User: The target is the ribonuclease P protein component from Pseudomonadota.

Target sequence: MVSPTGADQGFRSAHRLHKTDEYSSVFAFRRALRGRFYMLHYRPNGLDTARLGVVVAKKLAKRANVRNLVKRIAREIFRRQRIELPAMDLVVRLNAPVAKATRAEINLDLLSLLQRLPRQ

Starting minibinder: MGKVSDKLFGKFMLFVALAVPGNAEEELEDILEKYGKEIGIEFDSSMSLHDKFMAIGDYLEQEKLVEFVKELYEKYPDAEEAFEEFLAAAN

Structure prediction before any mutation:
């Protein structure tokens, strides 16, 4: 076994969507789950791991530090769940304001969506 | 599946995801009605804003989709790179 314990849960370049074409390819698949705060778009990728992209519209989180916090939360939840997720490209999109939501409400919403992903 | 290529559809959907907040339906009511008529669909309260964008992206001719995106960008000028990538893909 060559992988150290933390490596399979890390935020490595191979676990993230980078190019806009990777994001738009997920949207072109036309599959999404709607939560209270998030939409989760997904597409099977044919790899051995899930990959994550995050989208936060400026109007929903006008401060850059809030947008970065939302992205960091989504990436942390994904990092902890990744090994158990299906091999899909995932785009997590903030779809409602979060200014009056608790951290727990935000986290549970994303976790619930990840649990609803179709399994082969 | 739709009238535009899957590549252009995906770039359209990425643009609206970046530029338009999910709760903008009331603000966009007149624009959505205009383009719903163009594709022969009367949008109702059972359709989410996402569903309306999906229908518009699936059924609208490319030239009209470009017009729609330009109208959205005029209202929400936040995602310039995604807007320009959409226009380039439509060219």
């Amino acid at each position: 076994m060559v992988s150290p314990t933390g490596a399979d849960q890390g935020f490595r370049s191979a676990h993230r969507l980078h190019k806009t074409d990777e994001y738009s390819s997920v949207f072109a698949f036309r599959r999404a789950l709607r939560g209270r705060f998030y939409m989760l778009h997904y597409r099977p990728n044919g790899l051995d791991t899930a990959r994550l992209g995050v989208v936060v519209a400026k109007k929903l989180a006008k401060r850059a530090n809030v947008r970065n916090l939302v992205k960091r939360i989504a990436r942390e939840i994904f990092r902890r769940q990744r090994i158990e997720l299906p091999a899909m490209d995932l785009v997590v999109r903030l779809n409602a304001p979060v200014a009056k939501a608790t951290r727990a409400e935000i986290n549970l919403d994303l976790l619930s969506l990840l649990q609803r992903l179709p399994r082969q | 599946m739709g009238k535009v290529s899957d590549k252009l559809f995906g770039k359209f959907m990425l643009f609206v995801a970046l530029a338009v907040p999910g709760n903008a339906e009331e603000e966009l009511e007149d624009i959505l009605e205009k383009y719903g008529k163009e594709i022969g669909i009367e949008f109702d309260s059972s359709m989410s804003l996402h569903d309306k964008f999906m229908a518009i992206g699936d059924y609208l001719e490319q030239e009209k989709l470009v017009e729609f995106v330009k109208e959205l960008y005029e209202k929400y000028p936040d995602a310039e790179e995604a807007f320009e990538e959409f226009l380039a893909a439509a060219n």

The structures here are modelled, and every effect comes from comparing predictions, not from measurement.

What does F9Y do in the binder's first helix?

Advisor: Predicted binding is improved, and this mutant becomes the incumbent. Both rings rest against target A28 and R30. The added hydroxyl may suit the polar surroundings of the arginine, though no new contact accounts for the gain.

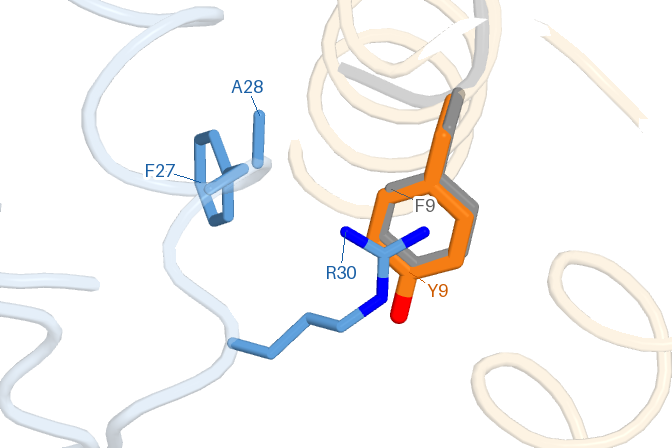
F9Y beside target F27, A28 and R30, with the old side chain gray, the new one orange and target residues blue. Each close-up shows one of several predicted models, with close polar atoms joined by dashes; the description keeps to bonds found in a majority of the models.

User: And Y9W at the same position?

Advisor: It brings a large predicted loss. Tryptophan still meets target A28 and R30, but binder D6 loses its salt bridge to R30, suggesting that the larger ring disturbs this neighbouring pair. Y9 stays.

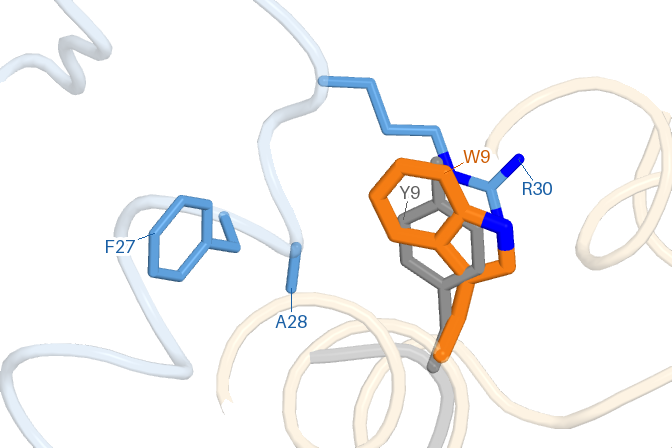
Y9W with target F27, A28 and R30.

User: What about L14V, further along that helix?

Advisor: This swap is expected to hurt badly. Leucine nestles among target T20, Y23, S24 and F27, whereas the valine mutant cannot be placed reliably. A shorter, beta-branched side chain probably leaves that patch unfilled.

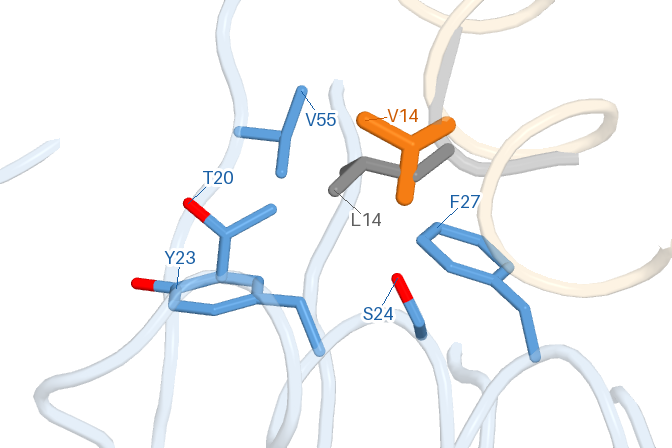
L14V among target T20, Y23, S24, F27 and V55.

User: How does G10S fare, also in helix 1?

Advisor: Predicted binding is sharply reduced. Glycine just grazes target S24, F27 and A28, and with serine the docking becomes uncertain. The helix may approach too closely here to allow even a small side chain.

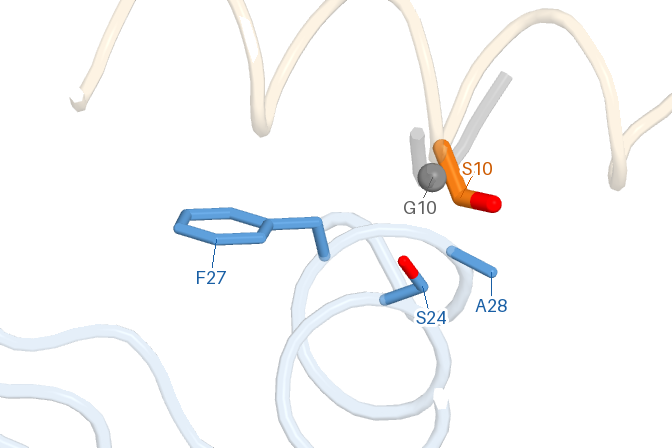
G10S facing target S24, F27 and A28.

User: What happens with G22R, in the loop after that helix?

Advisor: It is predicted to impair binding severely. Glycine lies lightly against target L60 and N95, while the mutant has no dependable bound arrangement. Arginine's bulk or the loss of glycine's backbone freedom could be responsible.

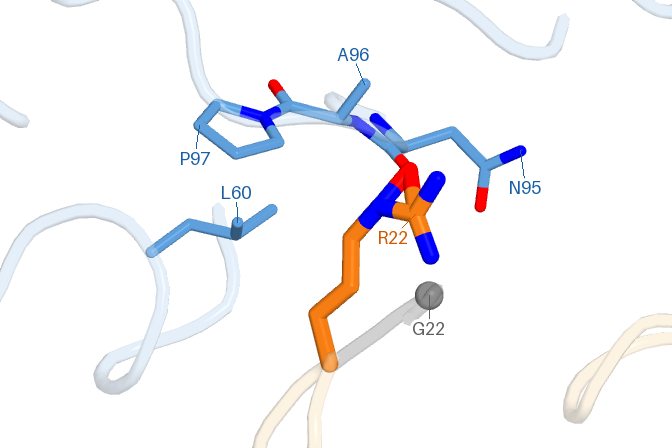
G22R near target L60, N95, A96 and P97.

User: And G22H?

Advisor: Predicted binding is reduced. Histidine makes fuller contact than glycine, reaching target L60, N95 and A96, but binder P21 loses its hold on L60. The new ring seems to fit at its neighbour's expense.

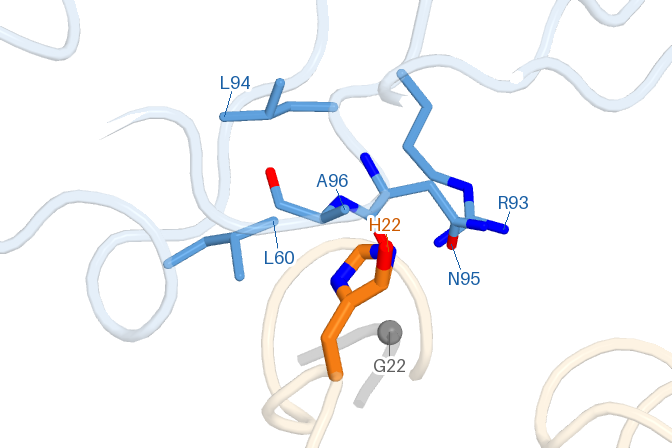
G22H with target L60, N95 and A96.

User: Back in helix 1, what does L18A do?

Advisor: It is expected to help, and A18 joins Y9 in the incumbent. Leucine presses on target V55, whereas alanine only skims V55, A57 and K58. Trimming the side chain may relieve crowding and let the helix settle, and alanine itself favors helices.

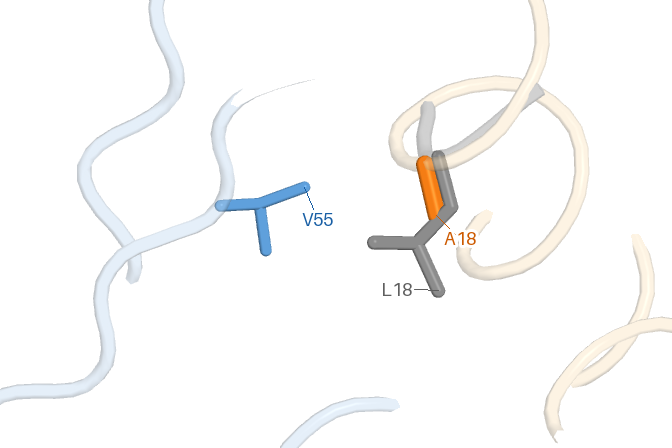
L18A opposite target V55.

User: What about H50N, in the binder's third helix?

Advisor: This is a predicted gain, and it is carried forward. Like the incumbent's histidine, asparagine lies against target M39 and hydrogen-bonds to R93. The contacts leave the gain unexplained, although a smaller amide might make that bond more comfortably.

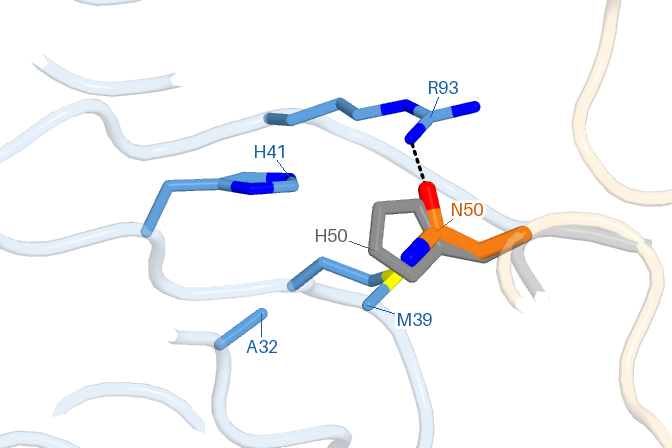
H50N among target A32, M39, H41 and R93.

User: How does the loop swap N23D turn out?

Advisor: It is predicted to impair binding, so N23 stays. Asparagine brushes target L60, N95 and P97, while aspartate settles onto P97. Holding a charge against that nonpolar ring may be costly.

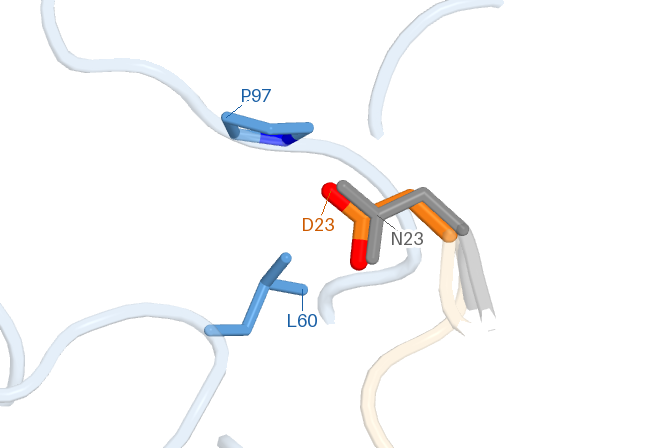
N23D near target L60 and P97.

User: And S48N, in the loop before helix 3?

Advisor: Predicted binding is essentially unchanged. Asparagine leans on target R34, which serine hardly reaches, and binder D78 gains a salt bridge to target K59. These additions bring no clear benefit, and the incumbent keeps S48.

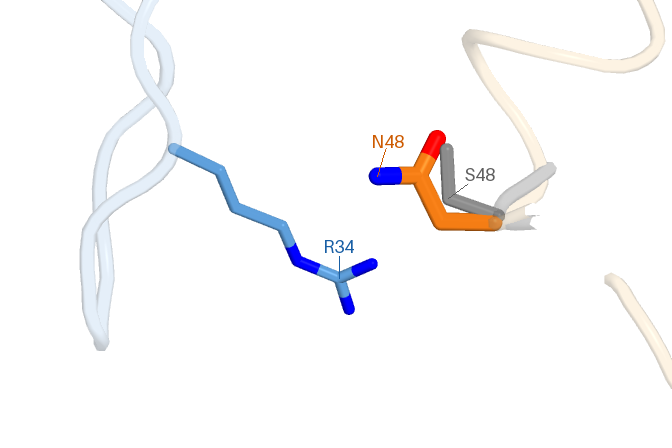
S48N beside target R34.

User: What does P21K do, in the loop after helix 1?

Advisor: The predicted loss is large. Proline sits against target K59 and L60, but the lysine mutant finds no trustworthy placement. It may loosen the loop while bringing a positive charge close to target K59.

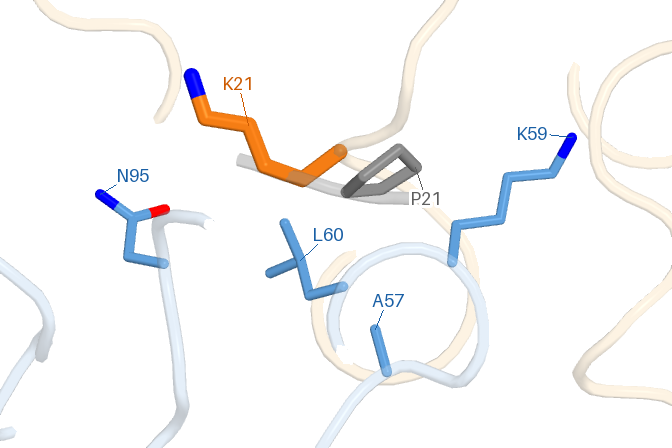
P21K with target A57, K59, L60 and N95.

User: What about D58E in helix 3?

Advisor: It is expected to make little difference, and D58 remains. Either acid forms a salt bridge with target R30, so this pairing appears to tolerate extra length. A new contact between binder E81 and target T20 gives no evident advantage.

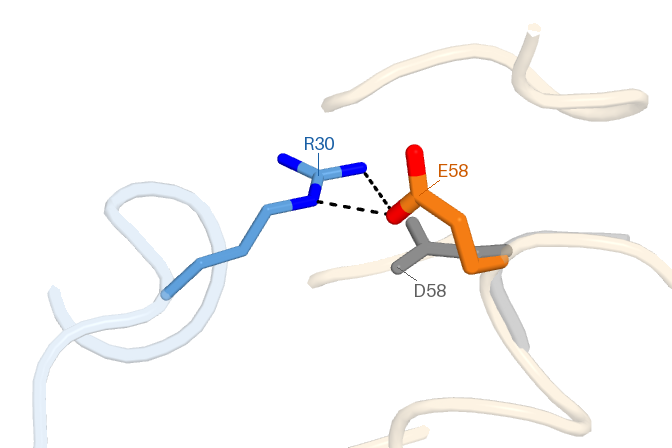
D58E alongside target R30.

User: How does G10W fare in helix 1?

Advisor: Predicted binding is greatly reduced. Glycine's close approach to target S24, F27 and A28 gives way to an uncertain complex. Together with the serine result, this suggests there is no room for a side chain.

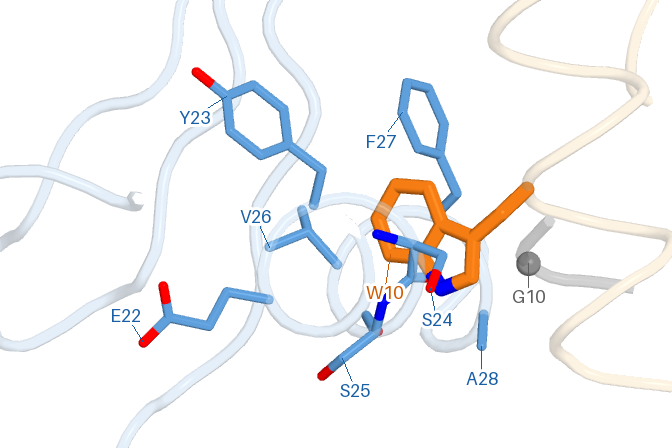
G10W laid onto the earlier design's pose, with target residues including S24, F27 and A28.

User: And L14A in the same helix?

Advisor: It is expected to hurt considerably. Alanine keeps target F27 but gives up T20, Y23 and S24. Binder K11 gains a hydrogen bond to target T20, and binder E85 no longer sits near the like-charged target D21, yet these changes do not compensate. As with valine, leucine's reach seems to be what is missing.

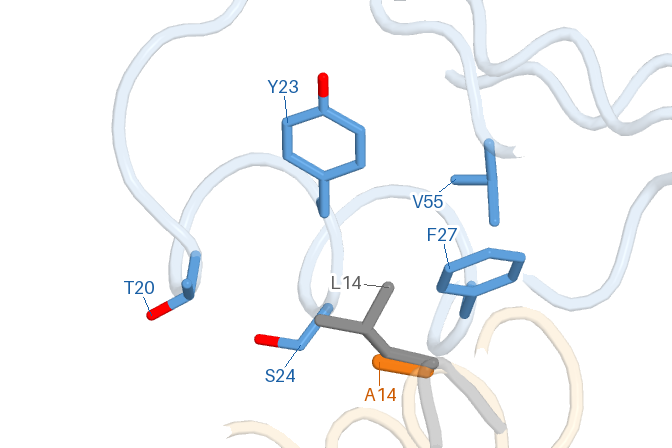
L14A among target T20, Y23, S24, F27 and V55.

User: What happens with D6S, early in helix 1?

Advisor: That swap gives a large predicted loss. Aspartate's salt bridge to target R30 disappears, leaving serine in only faint contact with A28 and R30. A short, neutral hydroxyl apparently cannot replace the charge pair.

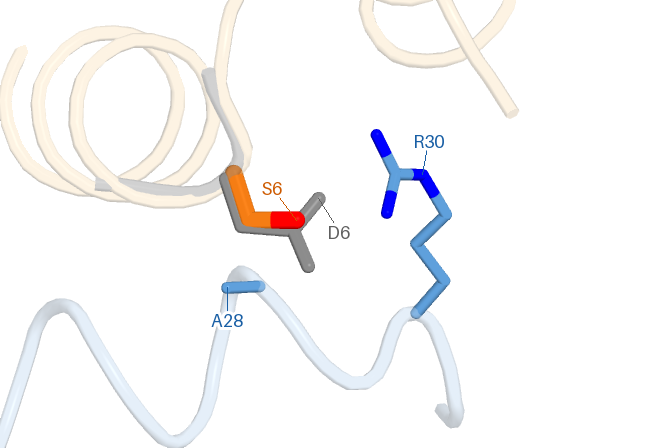
D6S near target A28 and R30.

User: What about G22K, in the loop following that helix?

Advisor: It is predicted to impair binding heavily. Where glycine fits lightly beside target L60 and N95, lysine leaves the binder's position unresolved. Since arginine and histidine also lose ground, the loop probably needs glycine's small size or flexibility.

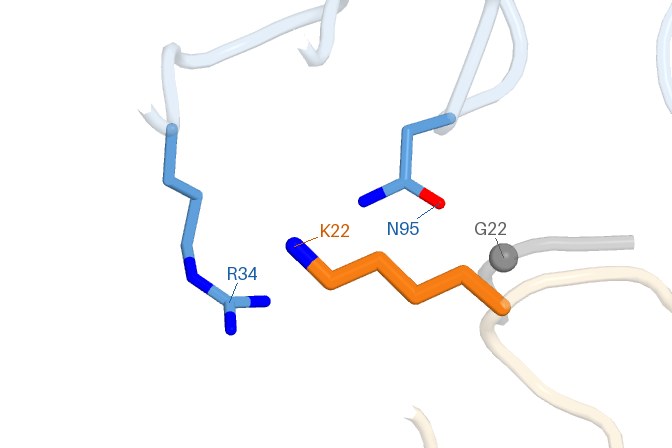
G22K with target R34 and N95.

User: And S48P, ahead of helix 3?

Advisor: Predicted binding stays about level, so the incumbent stands. Proline makes closer contact with target R34 than serine does. As with asparagine, filling this spot seems to matter little.

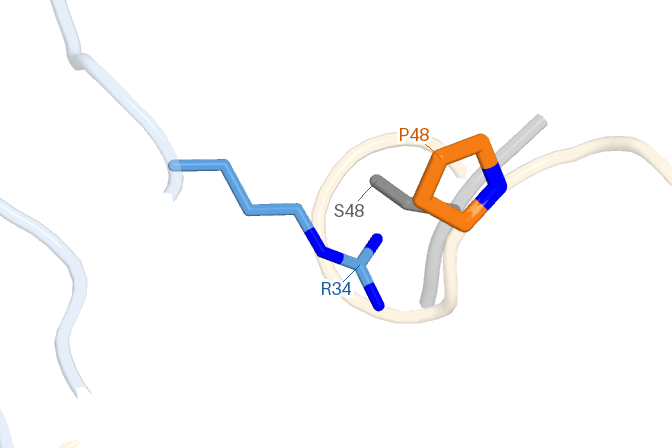
S48P beside target R34.

User: What does N50D do in helix 3?

Advisor: Predicted binding is strongly reduced. Aspartate keeps target M39, turns the R93 hydrogen bond into a salt bridge and adds a hydrogen bond to N95. Binder S48 also bonds to target R34, but binder M54 loses target R30. The contacts do not readily explain so large a drop; the cost of partly burying a charge may contribute.

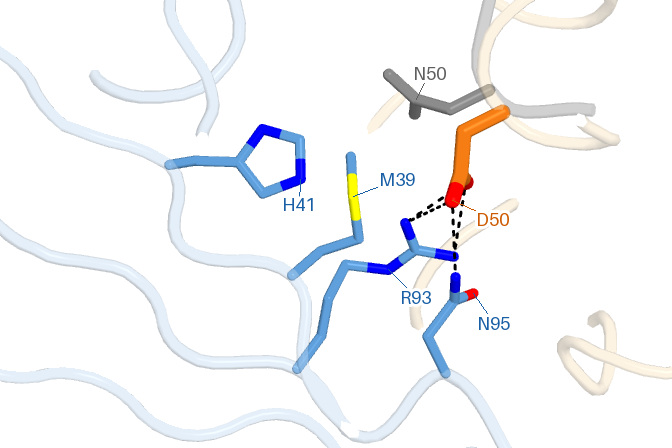
N50D among target M39, H41, R93 and N95.

User: How does M13L fare in helix 1?

Advisor: It is expected to hurt a great deal. Both side chains lie against target F27, so the contacts alone give no reason. Methionine's flexible, unbranched chain may follow the ring in a way that leucine cannot.

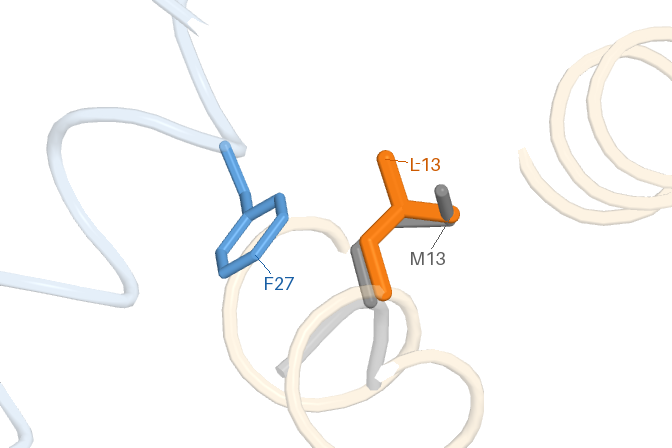
M13L against target F27.

User: Which design is best overall?

Advisor: The incumbent carrying F9Y/L18A/H50N, whose predicted binding is greatly improved over the start and whose interface is modelled with confidence.

Its sequence: MGKVSDKLYGKFMLFVAAAVPGNAEEELEDILEKYGKEIGIEFDSSMSLNDKFMAIGDYLEQEKLVEFVKELYEKYPDAEEAFEEFLAAAN

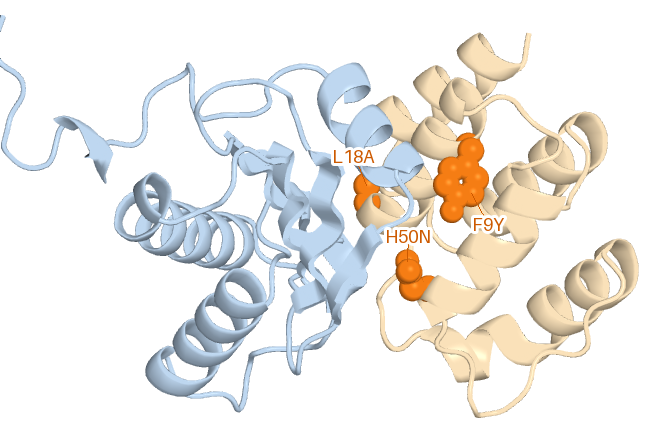
The final complex, with the target pale blue, the binder pale orange and the side chains that differ from the start as orange spheres.

User: What does this target want from a binder?

Advisor: The predictions favor a closely fitted first helix over the target surface from T20 to A28. On the binder, that means leucine at 14 for reach, methionine at 13 against target F27, glycine at 10 where space appears tight, and alanine rather than leucine at 18. Tyrosine is the preferred ring at 9.

Around target R30, they favor acids at binder positions 6 and 58, with either aspartate or glutamate serving at 58. Binder position 50 does best with a small, neutral amide that hydrogen-bonds to target R93. The binder loop near target L60 prefers P21, G22 and N23, while position 48 is tolerant.

The swaps expected to hurt are those that shorten binder L14, branch M13, add side chains at 10 or 22, put tryptophan at 9, remove the acid at 6, or introduce lysine at 21 or aspartate at 23 or 50. Extra contacts alone are a poor guide to predicted binding here, where shape and the placement of charge appear to matter more.